Designing a minibinder against endoribonuclease YbeY

The target is endoribonuclease YbeY from unclassified Chlamydiota, possibly a single domain of the protein.

Target sequence: MHIHIFNEQSDLPIHSSQVKHLILFVLETFKKKYDEMSVYFVSEEKICAMHQTFFDDPTSTDCISFPMDNENDLGYTILGEIFVCPKAAIDYANAQKKDVFEELSHYVVHGMLHLLGFRDDQEKLKKEMFKKQQSIINKLKTKKLLLAKSQ

Starting minibinder, 70 residues: QPPDPDNMSEEDIVEWVRRYLERAGGRYYEMLFFSAEILATRNGFSPEEIEELQEEVEEAVEEVLRALAQ

Predicted starting complex, target first:
Amino acid sequence: MHIHIFNEQSDLPIHSSQVKHLILFVLETFKKKYDEMSVYFVSEEKICAMHQTFFDDPTSTDCISFPMDNENDLGYTILGEIFVCPKAAIDYANAQKKDVFEELSHYVVHGMLHLLGFRDDQEKLKKEMFKKQQSIINKLKTKKLLLAKSQ
Amino acid sequence: QPPDPDNMSEEDIVEWVRRYLERAGGRYYEMLFFSAEILATRNGFSPEEIEELQEEVEEAVEEVLRALAQ
Repeated sequence: MHIHIFNEQSDLPIHSSQVKHLILFVLETFKKKYDEMSVYFVSEEKICAMHQTFFDDPTSTDCISFPMDNENDLGYTILGEIFVCPKAAIDYANAQKKDVFEELSHYVVHGMLHLLGFRDDQEKLKKEMFKKQQSIINKLKTKKLLLAKSQ
Repeated sequence: QPPDPDNMSEEDIVEWVRRYLERAGGRYYEMLFFSAEILATRNGFSPEEIEELQEEVEEAVEEVLRALAQ
């Protein structure tokens, strides 16, 4: 599987191998296989510009996901794209006195769940998605696969 | 064939956008303007070169969307 990692910000160090291992664990948990996906770690300025473009809302957000439709594709499969804002993780983790890299890991897992078809646009679905996200984060933590500051 | 994101010309970026948009069935085409800018920045494009690239990307997107609409 080709997992493209684009680190386009300097607010937080990103290690591509950690991101790849996290993503592969999530896919294994769902027993899913794809040929390609991309993750972009972007500045707050860029995520705000994207939020305005796609949602008509210029406020910051933690991540934006673009899932692919592969229902009739028997060949090369693309899971989709995730744009993640590390600055949002820094701000939230500092305000909540939590670990920044654990919060960033939540954003990547959340984006992955959206690419895998989970929704949070209804209260029941939001609760189910949150439970699944937390379960995956706990497994990642036990396996030492959460994102971290050092290699 | 996935591209090499650290070694892309303007032509390589435009071709990547075209191929990607065709696979996506024309969905989320606006995302590709952000992705193209990111790829160009990684490859050392000047602001003027990025502006020229975005014009080429727009043309490619229009061509693909027109072809998909029949």

Every structure and outcome described here is a computed prediction, and none has been tested by experiment.

Step 1. A24R is predicted to be advantageous relative to the starting design. In the binder's first helix, A24 only rests against target M68. Arginine keeps that contact and reaches further, hydrogen bonding to the backbone of target F66 and P67 and forming a salt bridge with target E81. A long side chain tipped with hydrogen bond donors seems well suited to a site that offers backbone carbonyls and an acid beside a nonpolar surface. Elsewhere, binder P5 and W16 settle against target H4 and binder P2 meets target E36, while binder Y28 leaves target P67. The variant becomes the parent sequence, the best design so far, on which further edits are made and against which they are judged.

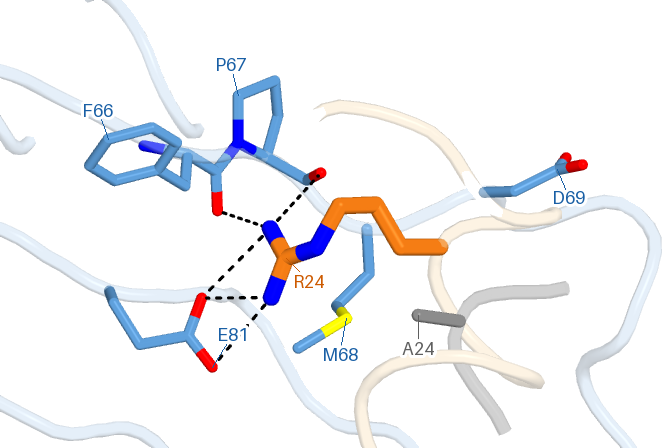
A24R is shown beside target F66, P67, M68, D69 and E81, with the old side chain in gray, the new one in orange and the target's residues in blue. Each close-up shows one of several predicted models, with close polar atoms joined by dashes; the description keeps to bonds found in a majority of the models.

Step 2. S35Y brings a large predicted loss. S35, in the binder's second helix, hydrogen bonds to Y40 on a target strand. With tyrosine in its place, the binder cannot be positioned reliably, so there are no new contacts to read. A plausible inference is that a large, rigid ring does not fit where serine lies close to the target's sheet. The parent sequence keeps S35.

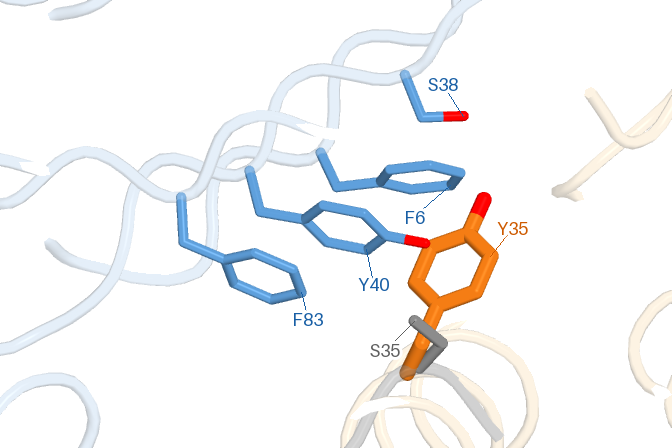
S35Y is overlaid on the parent's pose, near target F6, S38, Y40 and F83.

Step 3. M31Q is predicted to be severely damaging. From the second helix, binder M31 lies among target F54, F66 and F83 and also touches E81. The glutamine variant has no dependable binding pose. Glutamine is about as long as methionine, but its amide needs hydrogen bond partners that phenylalanine rings supply poorly. This aromatic pocket probably calls for a nonpolar occupant, and M31 stays.

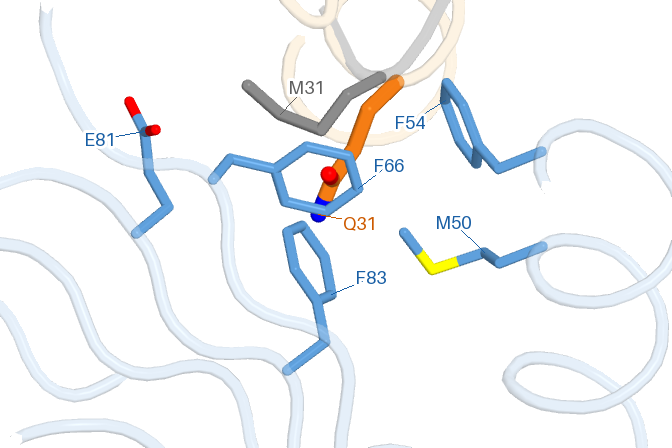
M31Q is placed on the parent's pose among target M50, F54, F66, E81 and F83.

Step 4. With E37L, the binder is predicted to bind much more weakly. E37, also in the second helix, forms a salt bridge with K46 on a target helix. Leucine has no charge to offer the lysine, and the model no longer settles on a convincing complex. The result suggests that a nonpolar side chain cannot stand in for this ion pair. The edit is discarded.

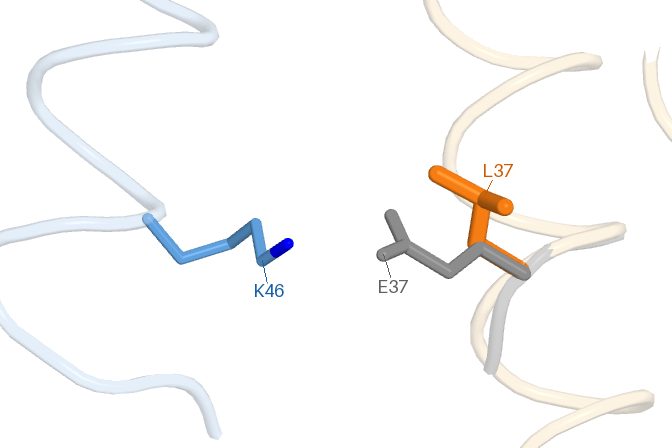
E37L is shown on the parent's pose next to target K46.

Step 5. E37K likewise gives a large predicted loss. Lysine is long and polar like the glutamate it replaces, but it would present a positive charge to target K46, turning an attraction into a likely repulsion. No trustworthy pose emerges to confirm that picture. The parent sequence is unchanged.

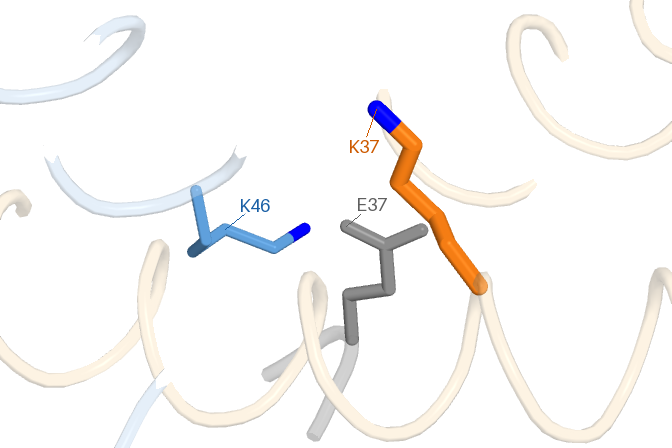
E37K is superimposed on the parent's pose beside target K46.

Step 6. Y28W is predicted to be highly damaging. Binder Y28 sits in the loop between the first and second helices and leans on target F54 and F66, the same rings that flank binder M31. Tryptophan preserves aromatic character, yet the placement of the binder becomes uncertain. Its wider ring may not fit this corner, or it may disturb the loop. Tyrosine is retained.

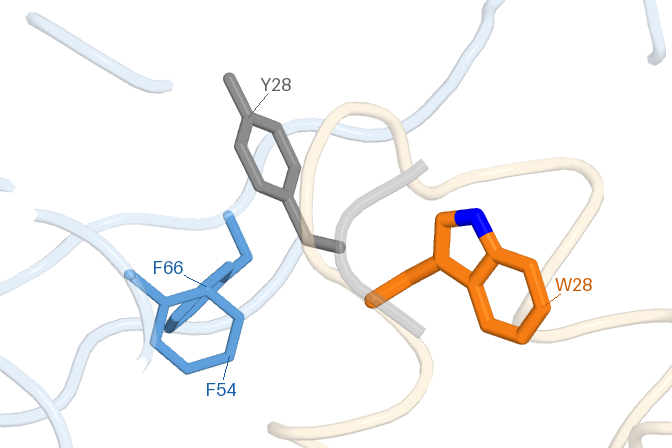
Y28W is laid onto the parent's pose with target F54 and F66.

Step 7. For E37D, the predicted loss is again large. Aspartate keeps the negative charge that pairs with target K46 but is shorter by a methylene group, and the variant finds no reliable pose. Taken with leucine and lysine, this suggests that the position needs both the charge and the reach of glutamate. Aspartate's poorer fit to a helical backbone could also contribute. E37 remains in place.

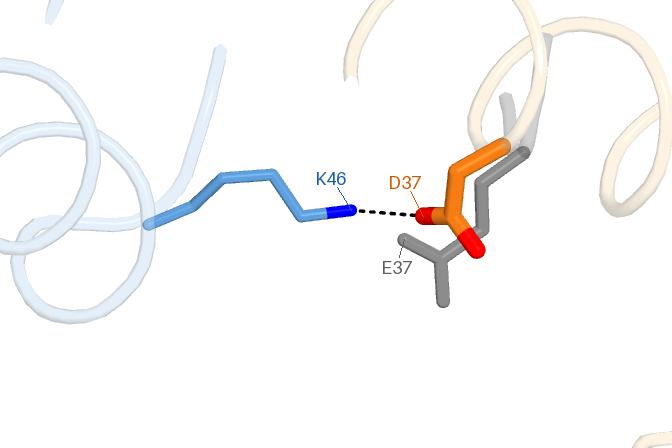
E37D is shown in close-up with target K46.

Step 8. R23L+S35V is predicted to weaken binding greatly. In the parent sequence, R23 of the first helix lies along a target loop, touching I78 and hydrogen bonding to the backbone of Y76, while its own backbone bonds to that of target D69. Leucine cannot make the side-chain hydrogen bond. Valine, meanwhile, removes the hydroxyl that binder S35 offers target Y40 and adds a branch close to the helix backbone. The complex is too uncertain to inspect, and either edit or both could be responsible. Neither is kept.

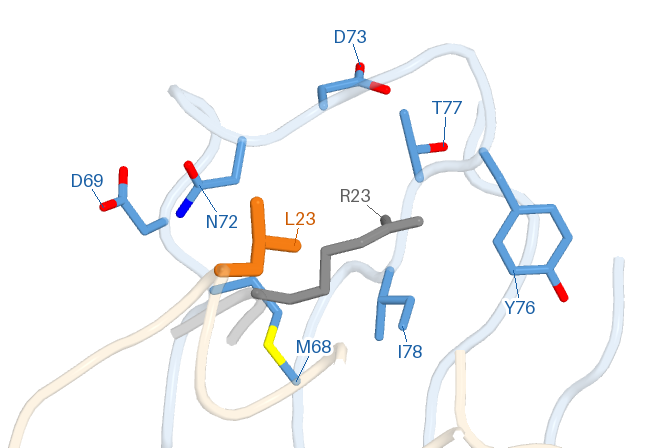
R23L is set on the parent's pose against target M68, D69, N72, D73, Y76, T77 and I78.

Step 9. P2Y is a predicted loss, though the variant still adopts a defined pose. In the binder's N-terminal loop, P2 touches target H2 and E36. Tyrosine trades H2 for H4 and adds a hydrogen bond to E36, and binder Y20 gains a hydrogen bond to target E81. However, binder P5 and W16 both lose target H4, and binder Y28 loses target F54. The new ring may be taking H4 from its neighbors, a reminder that an added hydrogen bond must be weighed against what it displaces. The parent sequence keeps P2.

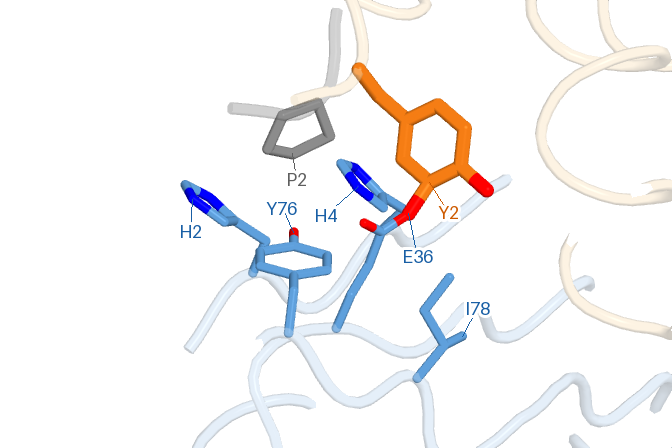
P2Y is shown near target H2, H4, E36, Y76 and I78.

Step 10. S35I is predicted to be strongly damaging. Isoleucine removes the hydrogen bond to target Y40, and no credible pose is found. Like the valine in step 8, it branches at the beta carbon, putting bulk next to the helix backbone where it cannot easily swing aside. Crowding against the target's sheet would account for both this result and that of tyrosine, although these variants cannot separate crowding from loss of the hydroxyl. The edit is dropped.

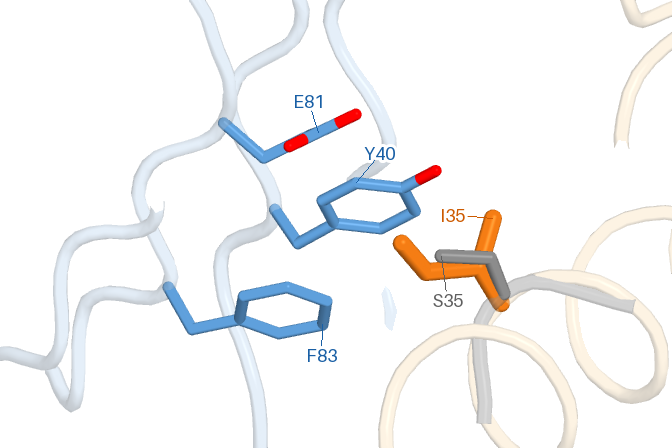
S35I is overlaid on the parent's pose beside target Y40, E81 and F83.

Step 11. G25L produces a large predicted loss. Binder G25 lies in the loop just after the first helix and only grazes target N72, so its contacts do little to explain why the leucine variant lacks a stable placement. Glycine can adopt backbone angles that are costly for other residues, and it may be needed here to turn the chain. G25 is retained.

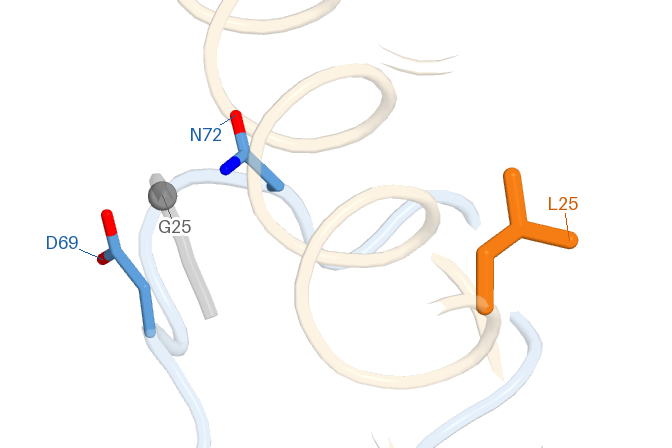
G25L is placed on the parent's pose near target D69 and N72.

Step 12. The I38M variant is predicted to bind more weakly. Binder I38, in the second helix, sits against target F6, E8 and Y40. Methionine keeps E8 and Y40 and extends to V42 and F83, but gives up F6. Binder W16 also loses target H4, while binder R23 gains a hydrogen bond to target N70. Wider reach is therefore no guarantee of a better interface. A compact, branched side chain that stays near F6 may suit this spot better, and the parent sequence keeps isoleucine.

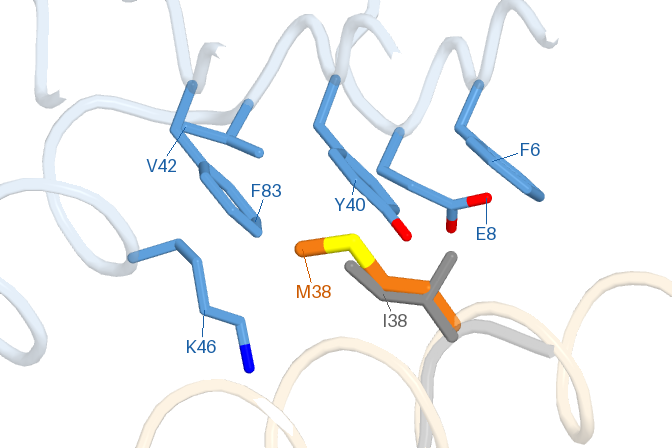
I38M is shown among target F6, E8, Y40, V42, K46 and F83.

Step 13. Y20R brings a large predicted gain. In the first helix, binder Y20 hydrogen bonds to target E36 and lies against M68, I78 and E81. Arginine still touches M68 and I78, but now forms salt bridges with both E36 and E81. The likely advantage is that its hydrocarbon stem serves the nonpolar residues while its charged tip answers acids that tyrosine could not neutralize. Nearby, binder R24 gains contact with target F66 and binder R27 pairs with target D69, although binder F34 loses target A49. The parent sequence now carries A24R+Y20R.

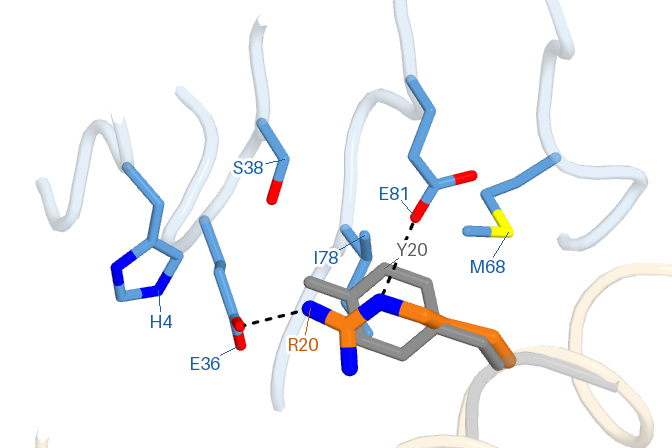
Y20R is shown with target H4, E36, S38, M68, I78 and E81.

Step 14. R19Y+E30Q is predicted to be damaging. R19, in the binder's first helix, has a salt bridge with target E36 in the current parent, whereas tyrosine only brushes target Y76 and I78. In the second helix, Q30 rests on target T53 and F54 just as E30 does. Binder W16 loses target H4 and F6, and backbone hydrogen bonding to target D69 shifts from binder R23 to R24, G26 and R27. The lost salt bridge is a reasonable suspect, but neither edit is tested alone, and both are set aside.

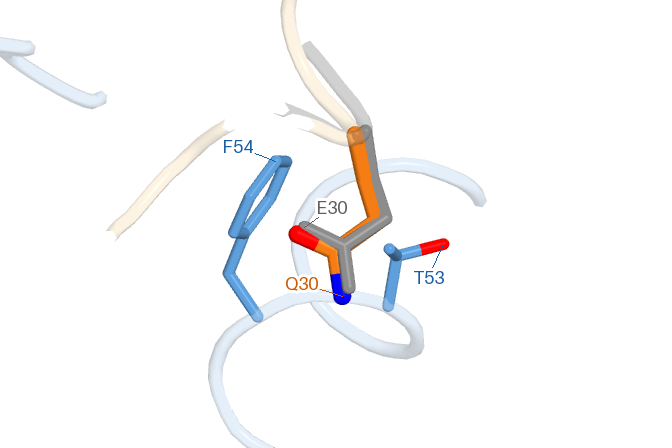
E30Q is shown against target T53 and F54.

Step 15. S35M is predicted to be tolerated, with essentially no change. Methionine gives up the hydrogen bond to target Y40 and instead lies against Y40 and E81, while binder F34 regains target A49. In this parent, then, the serine hydroxyl appears dispensable. Methionine is unbranched and flexible, so it can presumably thread into space that tyrosine and isoleucine cannot use, though those were tried before Y20R. With no advantage predicted, the edit is not carried forward.

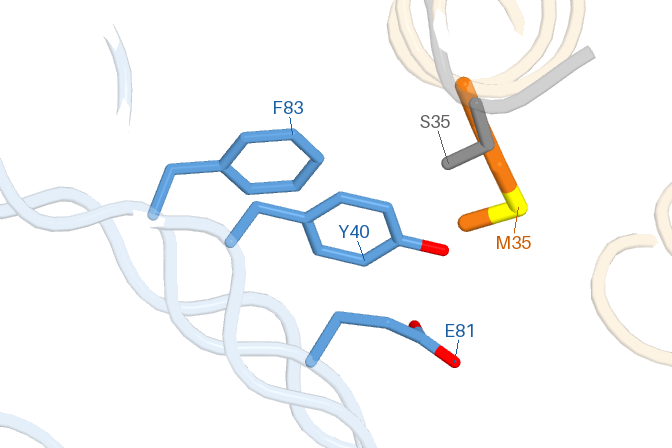
S35M is shown beside target Y40, E81 and F83.

Step 16. With R42H, the binder is predicted to bind more tightly. R42, further along the second helix, touches target F6 and forms a salt bridge with target E8. Histidine keeps F6 and exchanges the salt bridge for a hydrogen bond to the backbone of target N7. A compact ring may sit better on F6 than a long, mobile arginine, and an exposed ion pair can be worth little. Elsewhere, binder P2 gains target H4, binder F34 gains target A49, and binder R23 swaps its backbone bond to target D69 for a hydrogen bond to N70. R42H joins the parent sequence.

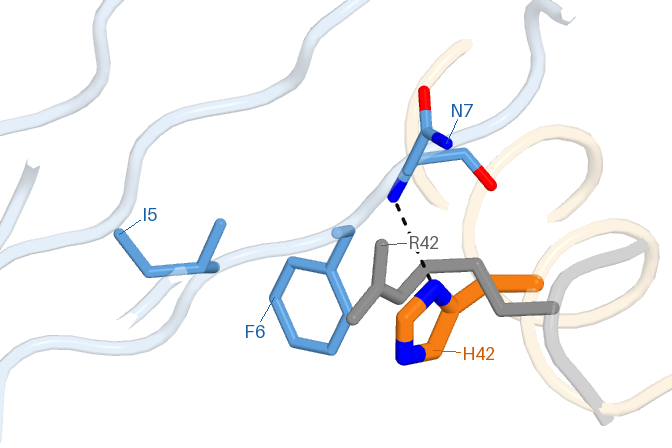
R42H is shown with target I5, F6 and N7, the earlier binder being laid onto the new pose.

Step 17. R24L results in a predicted loss. Binder R24 now lies against target F66 and M68 and hydrogen bonds to the backbone of F66 and P67. Leucine retains only M68, the same contact that the original alanine made. Since both nonpolar residues fare worse than arginine, its benefit probably comes from reaching the target backbone with a polar tip, and not from bulk alone. R24 stays.

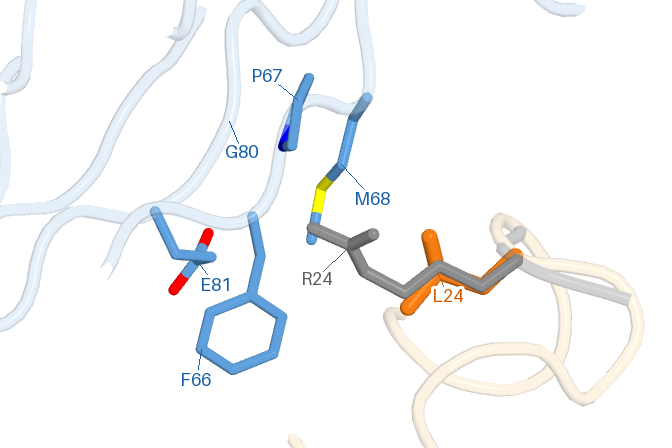
R24L is shown near target F66, P67, M68, G80 and E81.

Step 18. I38T is predicted to be tolerated, leaving binding about where it was. In this parent, binder I38 touches target E8, Y40, V42, K46 and F83. Threonine keeps E8 and Y40, picks up F6, and hydrogen bonds to E8 and K46, but no longer reaches V42 or F83. Among other shifts, binder W16 meets target S38, and hydrogen bonds are lost from binder R23 to target N70 and from binder S35 to target Y40. Polar gains appear to offset the losses. Threonine shares the beta branch of isoleucine, which methionine lacks, so shape may matter more here than polarity. The parent sequence keeps I38.

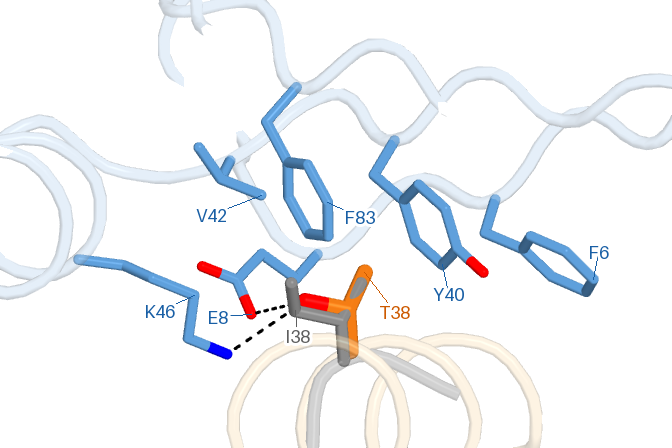
I38T is shown among target F6, E8, Y40, V42, K46 and F83.

Step 19. P3Y+S35A is predicted to be advantageous. In the N-terminal loop, binder P3 scarcely reaches target H4, whereas tyrosine lies against both H4 and E36. These are the residues that tyrosine met from position 2, but this time binder P5 keeps its hold on H4. In the second helix, A35 stays against target Y40 without the hydrogen bond, consistent with a site where a small side chain suffices. Binder P2 moves from target H4 to Y76, binder I38 exchanges target V42 for F6, and binder F34 loses target F54. The gain cannot be assigned to either edit alone, and both are kept.

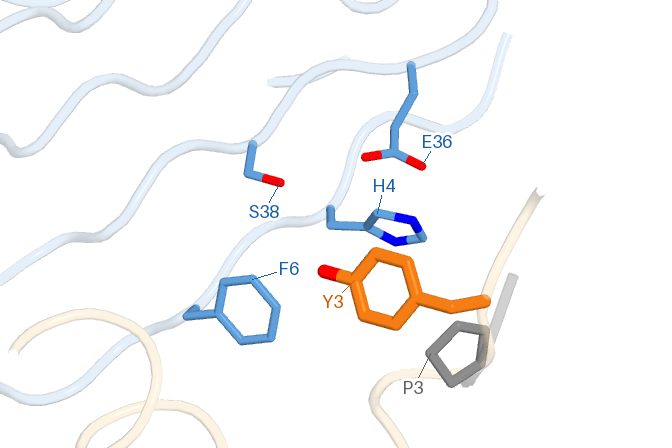
P3Y is shown beside target H4, F6, E36 and S38.

The best design overall is that of step 19, which carries P3Y+Y20R+A24R+S35A+R42H. Its interface is modelled with confidence, and it is predicted to bind much more tightly than the starting design.

Final sequence: QPYDPDNMSEEDIVEWVRRRLERRGGRYYEMLFFAAEILATHNGFSPEEIEELQEEVEEAVEEVLRALAQ

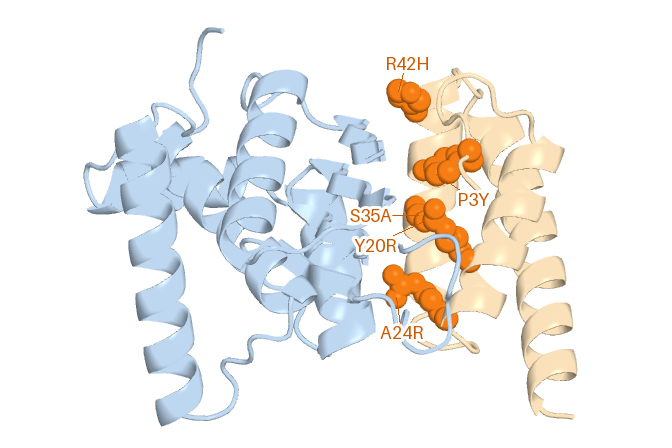
The whole final complex is shown with the target in pale blue, the binder in pale orange and the side chains that differ from the start as orange spheres.

Against this target, the predictions favor long, positively charged side chains on the binder's first helix. R20 bridges target E36 and E81, R24 hydrogen bonds to the backbone of target F66 and P67, and R23 engages the target loop at N70, D73 and Y76. Around target F54, F66 and F83, they favor keeping the nonpolar M31 with Y28 beside it. F34, which is never varied, covers target A49 and M50, and target K46 is best met by a full-length glutamate at binder position 37.

Over the target's sheet, the predictions favor a small residue at binder position 35, with flexible methionine tolerated, a beta-branched residue at 38, and histidine at 42 against target F6. Tyrosine at position 3, covering target H4 and E36, is supported only in combination with S35A. The changes predicted to be worth avoiding are a polar amide at 31, tryptophan at 28, leucine at 24 or in place of G25, tyrosine at 2, methionine at 38, rigid or branched bulk at 35, and any shortening, removal or reversal of the acid at 37.